Side-chain swaps in an antibody Fv against a bacterial MscS domain-containing protein

The surface covered by the binder consisted mainly of β-strands and their adjoining loops, with aromatic side chains lying among charged ones. It belonged to a bacterial mechanosensitive ion channel MscS domain-containing protein, and the sequence used may represent a single domain.

Target sequence: MDNRIENLSLKDLVELHDRIARRIWELEKGKLSEKLGEFQIGDRVNFQSEGKTVSGTVIRVNRKTLSVRSQEGYWYVAPWAVTKTS

Starting Fv: VH: EVQLVESGGALVQPGRSLRLSCAASGFTFSKYAMHWVRQAPGKGLEWVSGISGSGSSTGYADSVKGRFTISRDNAKNSLYLQVNSLRAEDTALYYCVKADFEETNGHVKYDGDAYWGQGTLVTVSS VL: DIVMTQFPLSLPVTPGEPASISCRSSQSLLNKYDDSELDWYLQKPGQSPQLLIYLVDNRASGVPDRFSGSGSGTDFTLKISRVEAEDVGVYYCMQSLKGLTFGQGTRLEIK

Modelled complex:
Amino acid sequence: MDNRIENLSLKDLVELHDRIARRIWELEKGKLSEKLGEFQIGDRVNFQSEGKTVSGTVIRVNRKTLSVRSQEGYWYVAPWAVTKTS
Amino acid sequence: EVQLVESGGALVQPGRSLRLSCAASGFTFSKYAMHWVRQAPGKGLEWVSGISGSGSSTGYADSVKGRFTISRDNAKNSLYLQVNSLRAEDTALYYCVKADFEETNGHVKYDGDAYWGQGTLVTVSS
Amino acid sequence: DIVMTQFPLSLPVTPGEPASISCRSSQSLLNKYDDSELDWYLQKPGQSPQLLIYLVDNRASGVPDRFSGSGSGTDFTLKISRVEAEDVGVYYCMQSLKGLTFGQGTRLEIK
């Protein structure tokens, strides 16, 4: 156990927690935004679902996901799970 | 093909109980949330209750909370609604409804295949 | 509870003419994926309701392309570009963000 954490006051612990949470959010938002920026409406893409490759078209870039239309239906997919095809 | 067949509706006196059933086929039952929706004669549609694919999460309209219990048996592909303390305002055609949405290993899929059964009629009359 | 309000409640239409039905929710219907949880159903006379449109603007399987949906957040519209006799029935909007809630219904009829 890190004794430095155990030596902090309640006020210091709350402040540290808030700083950590903000930094995590900033890093995740930046990486997510950068990854989403790799895609645009009309891109042909594929991804894996239940051991099968699904192919489809990006129809919208959402705040956290891509909306993809395929023959199988309408999907929300994480951008890091998706590969552009060209 | 998807089939939903409701049963258990009857003419009953106020205060009585019924158990409604819905037999499902033509899809992987445990993947989909299921609902009961009712329609009083000449009236619109009213949600009654819903249950997640696993059965772990349930919801109820305020008008039926404490009186109705939804359940499912995924081994028998069956959905149930226990309807207790029936009142005249519970008179309706009760539909079994399959949702068109599933979550699969980090993806969400809408297939546009929501299905409703034919309904089972519950009449509550003195 | 989320309240769904449809307009108009009665809609007489001449065959071949367009029709438009509005739906408003008391709260935003946006889900965590940035789609509005708003569907449209048609109940033809003597039949169970049938899904027409899901997530605002996606046609369900087998639904003709004369049906289209639009809107976001709290305000939504169903349009029929050319009404046919088979389109007669009651149209419902439905939210699925928190439980299910239906609008009052819009009765479409041929005049």

Residues were numbered sequentially along each chain, without an antibody numbering scheme, and binder residues are labelled heavy or light. All structures and changes in binding described here were computed, and none was measured.

In the starting model, heavy CDR-H3 ran alongside a target strand, making backbone hydrogen bonds with target Tyr74 and Tyr76. Light CDR-L1 and CDR-L2 met the same tyrosines and target Arg60, Arg63 and Arg69, while heavy CDR-H1 reached target Glu50. Each candidate was made from the running best, initially this design, and compared with it.

(1) Heavy lysine 31 to arginine was combined with light tyrosine 33 to arginine. The lysine had formed a salt bridge with target Glu50, and the tyrosine had rested against target Thr65 and Tyr76. The predicted effect of the pair was to lower affinity, and it was not kept. Neither arginine could be placed reliably, so the contacts offered no explanation.

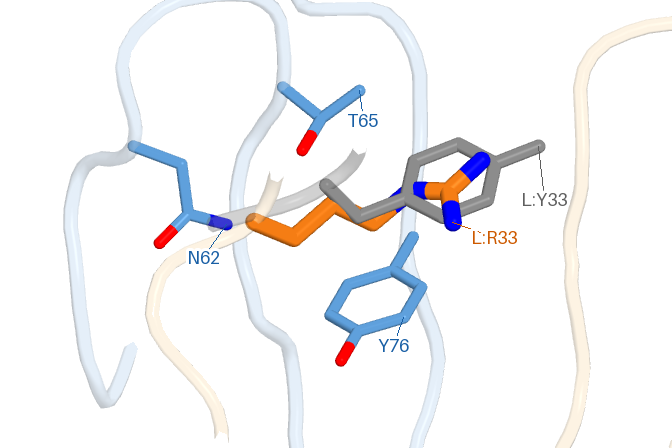
Light tyrosine 33 to arginine near target Asn62, Thr65 and Tyr76, with the old side chain in gray, the new one in orange and target residues in blue. Throughout, dashed lines are the polar contacts of just the one model drawn; the text goes by what most predictions agree on, which may be fewer bonds.

(2) Light tyrosine 33 to methionine replaced the ring lying against target Thr65 and Tyr76 with a flexible nonpolar chain. Incorporating it was not expected to alter affinity appreciably, and the tyrosine stayed. The pose was uncertain, leaving open whether methionine took over the ring's contacts.

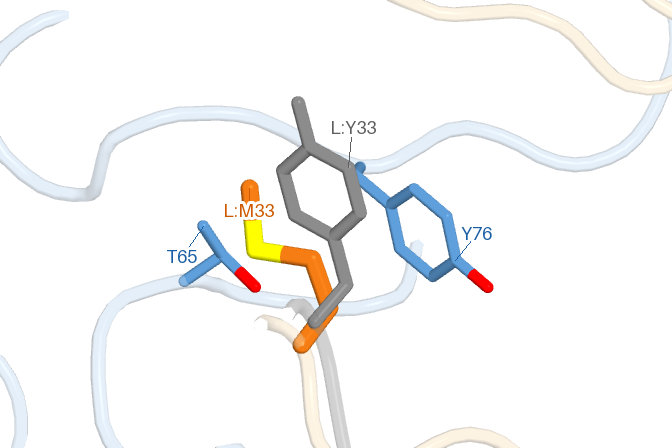
Light tyrosine 33 to methionine beside target Thr65 and Tyr76, with the variant laid onto the earlier design's pose.

(3) Heavy tyrosine 110 to arginine changed a residue that shared a backbone hydrogen bond with target Tyr74 and leaned on both that residue and target Tyr76. According to the prediction, the variant bound about as well as the running best, which was retained. No dependable pose emerged to show how arginine was accommodated.

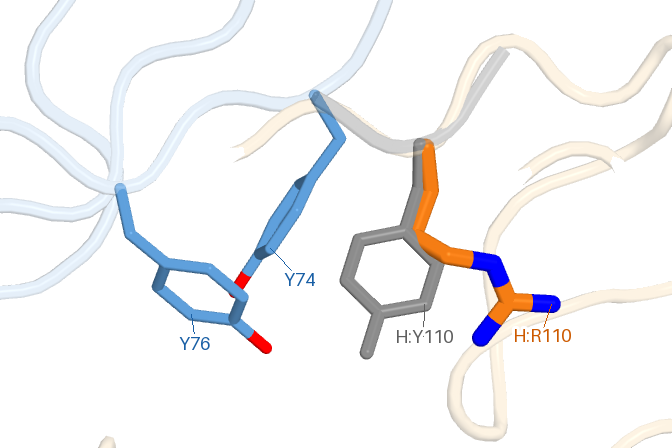
Heavy tyrosine 110 to arginine, with target Tyr74 and Tyr76.

(4) Heavy asparagine 105 to isoleucine was paired with light aspartate 34 to serine. The asparagine had only grazed target Glu50, whereas the aspartate had engaged target Arg63 through a salt bridge, packing and a hydrogen bond to its backbone. The swaps left computed affinity about unchanged and were not carried forward. Heavy Ile105 found no lasting contact, and light Ser34 merely brushed target Arg60. Elsewhere, heavy Gly106 gained a backbone hydrogen bond with target Ala78, and heavy His107 traded its contacts with target Phe47 and Gln48 for a hydrogen bond to target Ser49. Either the link to target Arg63 contributed little or these shifts offset its loss.

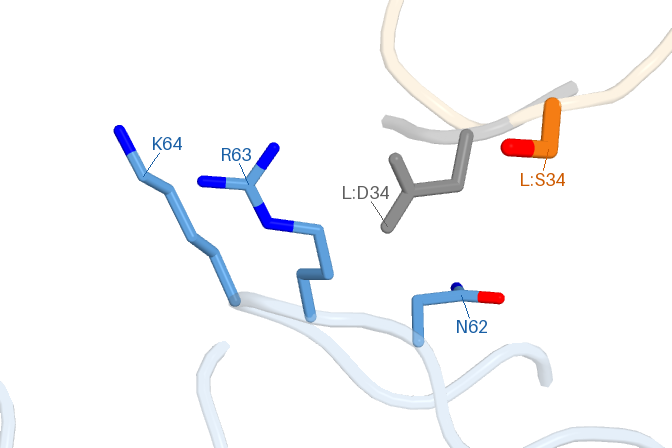
Light aspartate 34 to serine, with target Asn62, Arg63 and Lys64.

(5) Heavy glycine 106 to leucine was combined with heavy histidine 107 to tyrosine. The glycine had lacked a stable contact, while the histidine had touched target Phe47, Ser49 and Trp75 and hydrogen-bonded to the backbone of target Gln48. Incorporating both was predicted to boost affinity, and this candidate became the running best. Heavy Leu106 made a backbone hydrogen bond with target Ala78. Heavy Tyr107 hydrogen-bonded to target Ser49 and lay against target Ser49, Trp75 and Val77, although heavy Tyr110 lost its packing against target Tyr74. Longer strand pairing and a larger ring on a partly nonpolar patch may both have helped, but neither swap was tested alone.

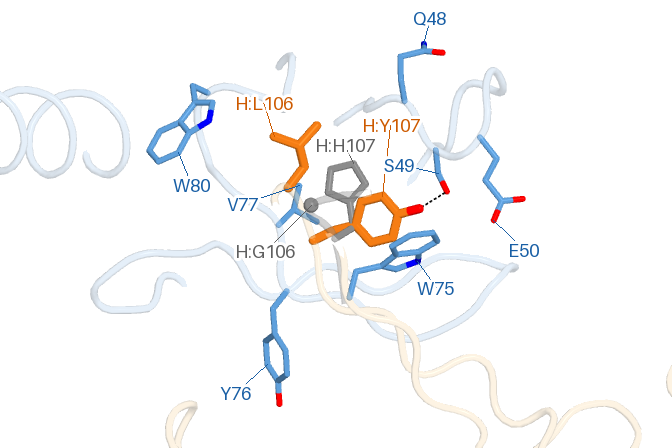
Heavy histidine 107 to tyrosine and glycine 106 to leucine, with target residues including Ser49, Trp75 and Val77.

(6) Heavy valine 108 to isoleucine enlarged a residue that paired with the backbone of target Tyr76 and also packed against it. In the prediction, the variant bound much like the running best, and valine was retained. Isoleucine made the same contacts, probably because both β-branched residues suit an extended strand.

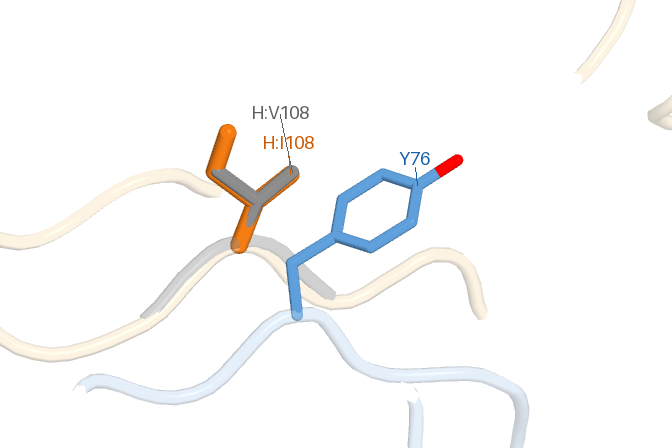
Heavy valine 108 to isoleucine, with target Tyr76.

(7) Heavy tyrosine 110 to serine removed a ring that rested on target Tyr76, at a position whose backbone paired with target Tyr74. The swap lowered predicted affinity and was dropped. Serine kept the backbone bond and touched target Tyr74, but no longer reached target Tyr76. A side chain long enough to cover that ring may have mattered, which would also fit the earlier tolerance of arginine.

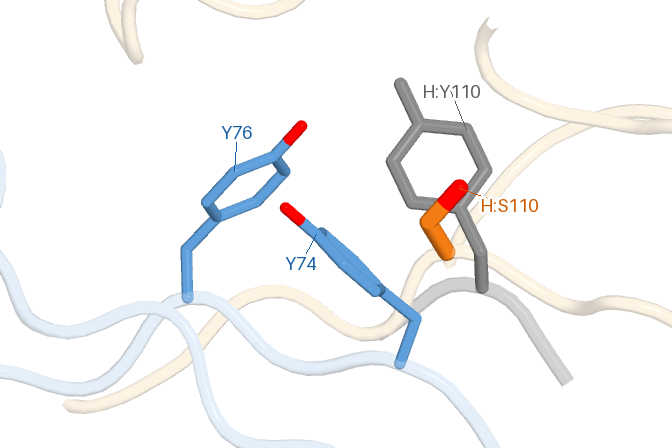
Heavy tyrosine 110 to serine, with target Tyr74 and Tyr76.

(8) Heavy lysine 31 to arginine accompanied heavy tyrosine 107 to methionine. The lysine had formed a salt bridge with target Glu50, and the tyrosine had hydrogen-bonded to target Ser49 while covering target Trp75 and Val77. Incorporating the pair was expected to reduce affinity, and neither swap was kept. Heavy Arg31 preserved the salt bridge and added packing against target Glu50. Heavy Met107 contacted target Phe47, Trp75 and Val77 but lost target Ser49. The missing ring and hydroxyl were a plausible cause, although arginine, present in candidate 1 as well, could not be cleared.

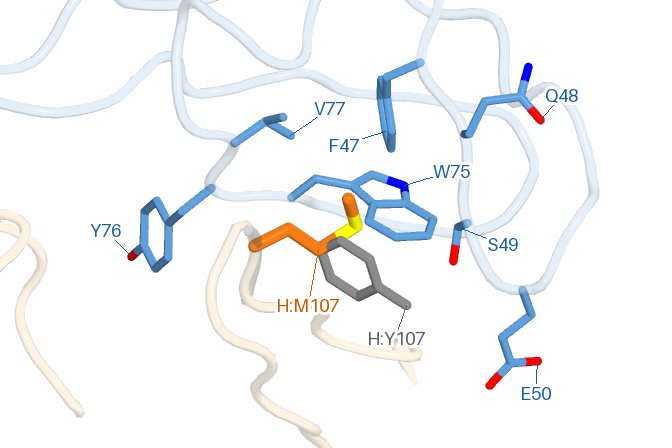
Heavy tyrosine 107 to methionine, with target residues including Phe47, Ser49, Trp75 and Val77.

(9) Heavy aspartate 111 to glycine removed an acidic side chain in glancing contact with target Glu72. According to the prediction, the variant bound better than the running best, which it replaced. Glycine only skimmed target Glu72 and Gly73, so new contacts did not account for the gain. Relief of repulsion between carboxylates, or greater backbone freedom beside the paired strand, may have been responsible.

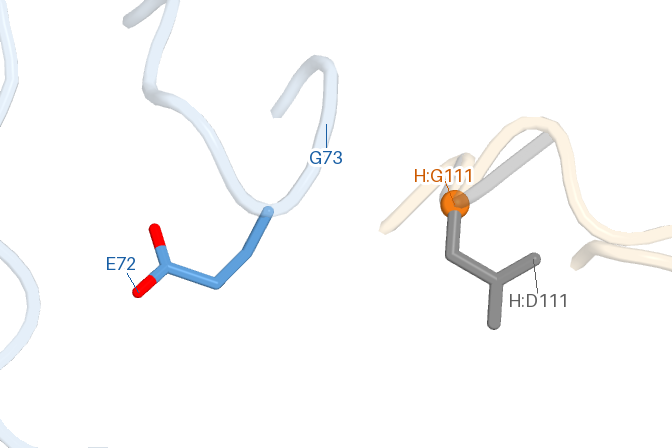
Heavy aspartate 111 to glycine, with target Glu72 and Gly73.

(10) Heavy leucine 106 to isoleucine was combined with light leucine 55 to valine. The former had shared a backbone hydrogen bond with target Ala78, and the latter had sat against target Tyr74. The pair kept modelled affinity roughly unchanged and was not adopted. Both contacts persisted, suggesting that neither depended on the exact shape of leucine.

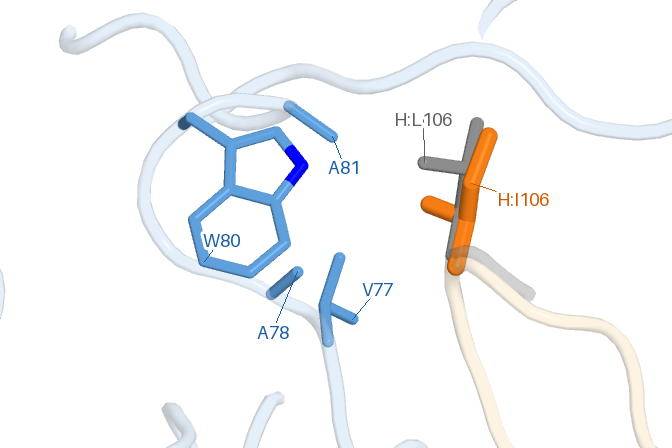
Heavy leucine 106 to isoleucine, with target Val77, Ala78, Trp80 and Ala81.

(11) Heavy leucine 106 to methionine was paired with heavy tyrosine 110 to tryptophan. The old residues had made backbone hydrogen bonds with target Ala78 and Tyr74, respectively, and the tyrosine had lain against target Tyr76. Incorporating these swaps was predicted to reduce affinity sharply, and both were discarded. All those contacts survived, and heavy Met106 also reached target Ala81, so the contacts did not explain the loss. The bulky indole may have fitted poorly, but its effect was not separated from that of methionine.

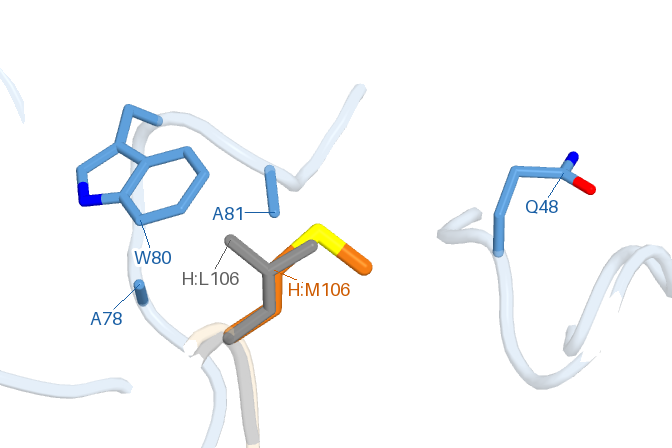
Heavy leucine 106 to methionine, with target Gln48, Ala78, Trp80 and Ala81.

(12) Light aspartate 35 to tyrosine replaced a residue that formed a salt bridge with target Arg60 and both hydrogen-bonded to and packed against target Tyr74 and Tyr76. The variant was computed to bind far worse than the running best and was set aside. Light Tyr35 retained only packing against target Tyr76. Light Tyr33 lost a backbone hydrogen bond to target Arg60, while light Tyr33, Tyr54 and Leu55 gained packing against target Thr65, Tyr74 and Tyr76, respectively. The added packing apparently could not replace a compact carboxylate able to pair with arginine and accept hydrogen bonds from tyrosines.

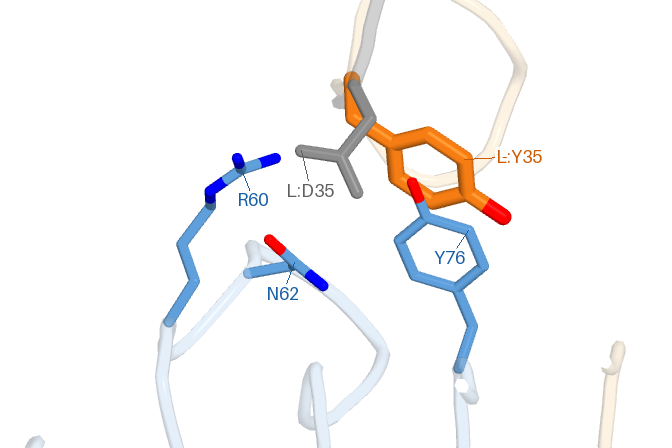
Light aspartate 35 to tyrosine near target Arg60, Asn62 and Tyr76, with the old binder laid onto the new pose.

(13) Heavy valine 108 to isoleucine was tried again, now alongside heavy Gly111, with the valine still backbone-paired and packed with target Tyr76. The swap left predicted affinity essentially where it was, and valine stayed. The contacts were again preserved, and the extra carbon seemed to add nothing useful.

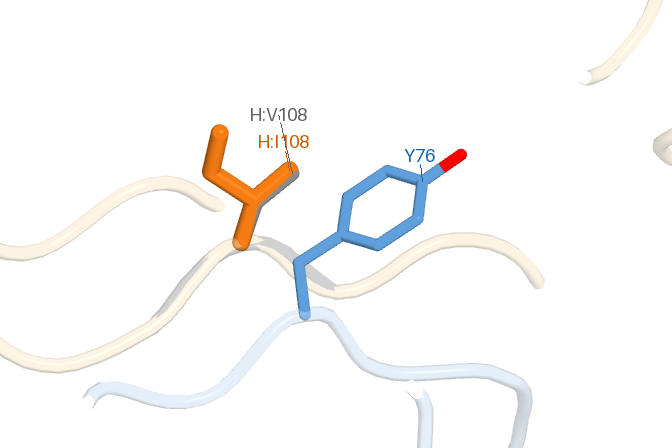
Heavy valine 108 to isoleucine, beside target Tyr76.

(14) Light asparagine 31 to tyrosine altered a residue in only marginal contact with target Tyr76. Incorporating it was expected to reduce affinity greatly, and it was not kept. The variant could not be positioned with confidence, so the cause remained unclear. The asparagine may have helped shape CDR-L1, or the ring may have crowded its neighbours.

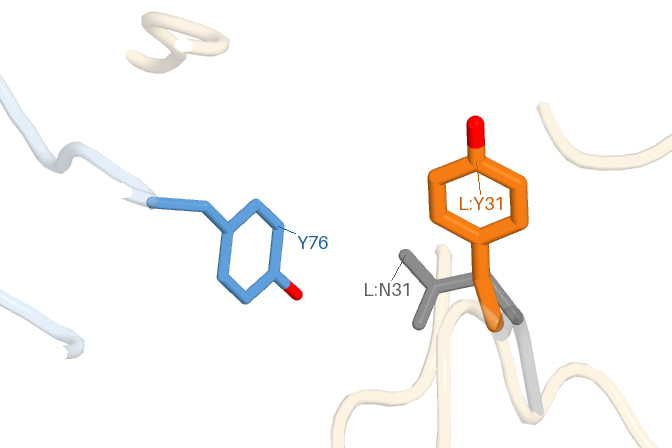
Light asparagine 31 to tyrosine, with target Tyr76.

(15) Heavy tyrosine 110 to asparagine was combined with heavy glycine 111 to glutamate. The tyrosine had paired with the backbone of target Tyr74 and covered target Tyr76, and the glycine had lightly touched target Glu72 and Gly73. According to the prediction, the variant bound far worse than the running best, which stood. Heavy Asn110 kept the pairing and added a hydrogen bond and packing with target Tyr74, but lost target Tyr76. Heavy Glu111 made no persistent contact. Uncovering target Tyr76 and restoring an acid near target Glu72 may both have contributed, in keeping with candidates 7 and 9.

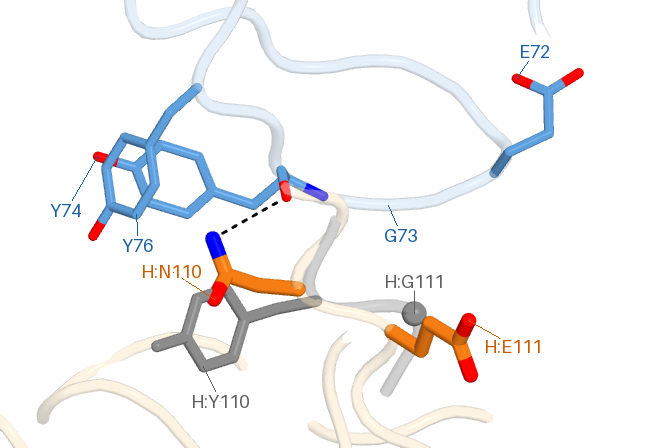
Heavy tyrosine 110 to asparagine and glycine 111 to glutamate, with target Glu72, Gly73, Tyr74 and Tyr76.

(16) Light aspartate 35 to serine shortened and neutralized the residue linking target Arg60, Tyr74 and Tyr76. Its computed effect was to lower affinity, and aspartate was retained. Serine hydrogen-bonded to target Arg60 and Tyr76 but lacked the salt bridge, the bond to target Tyr74 and the packing. Keeping part of the polar network may explain why the penalty was smaller than with tyrosine.

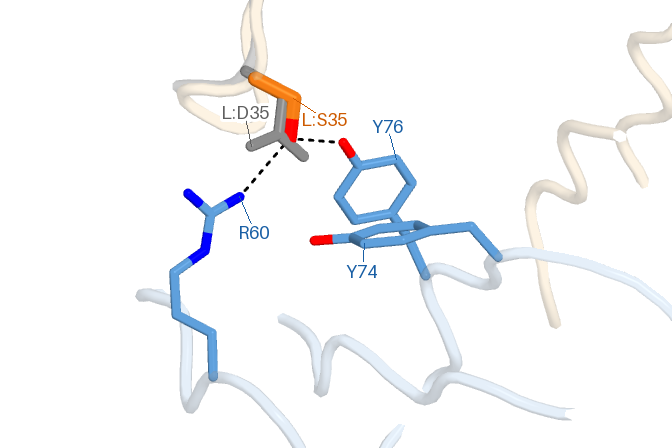
Light aspartate 35 to serine, with target Arg60, Tyr74 and Tyr76.

(17) Light aspartate 34 to arginine was paired with light leucine 100 to tyrosine. In the running best, the aspartate only grazed target Arg60, and the leucine, in CDR-L3, had no consistent target contact. Incorporating both was predicted to boost affinity, and they were carried forward. Light Arg34 likewise just brushed target Arg60, and light Tyr100 found no stable partner on the target. These contacts did not explain the gain, which may have been indirect and could not be assigned to either swap.

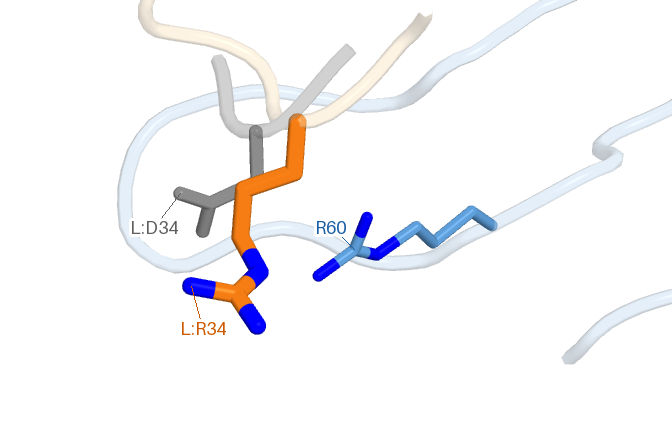
Light aspartate 34 to arginine, with target Arg60.

Candidate 17 was the overall best, carrying heavy Leu106, Tyr107 and Gly111 and light Arg34 and Tyr100. It was predicted to bind far better than the starting design, and its interface was modelled with moderate confidence.

Final Fv: VH: EVQLVESGGALVQPGRSLRLSCAASGFTFSKYAMHWVRQAPGKGLEWVSGISGSGSSTGYADSVKGRFTISRDNAKNSLYLQVNSLRAEDTALYYCVKADFEETNLYVKYGGDAYWGQGTLVTVSS VL: DIVMTQFPLSLPVTPGEPASISCRSSQSLLNKYRDSELDWYLQKPGQSPQLLIYLVDNRASGVPDRFSGSGSGTDFTLKISRVEAEDVGVYYCMQSLKGYTFGQGTRLEIK

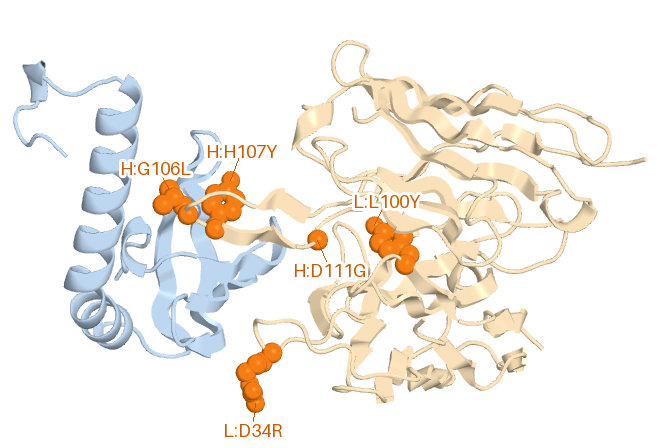
The whole final complex, with the target in pale blue, the binder in pale orange and side chains that differ from the start as orange spheres.

Overall, the predictions favored a CDR-H3 whose backbone at heavy 106, 108 and 110 paired with target Ala78, Tyr76 and Tyr74. Leucine or isoleucine suited heavy 106, and valine or isoleucine suited heavy 108. Tyrosine at heavy 107, introduced together with the leucine, offered a hydrogen bond to target Ser49 and a ring for target Trp75 and Val77. Heavy 110 was well served by tyrosine against target Tyr76, although arginine was tolerated in an uncertain pose, and heavy 111 favored glycine over an acid.

On the light chain, the predictions favored aspartate at 35, which in the final model still held target Tyr76 but no longer formed the salt bridge with target Arg60. Light Tyr33 and Leu55 covered target Tyr76 and Tyr74, light Asp57 and Asn58 engaged target Arg69, and heavy Lys31 paired with target Glu50. Light Arg34 and Tyr100 were supported only as a pair. The predictions disfavored tyrosine at light 31 or 35, serine at light 35 or heavy 110, and the combinations that included arginine at heavy 31, methionine at heavy 106 or 107, or tryptophan or asparagine at heavy 110.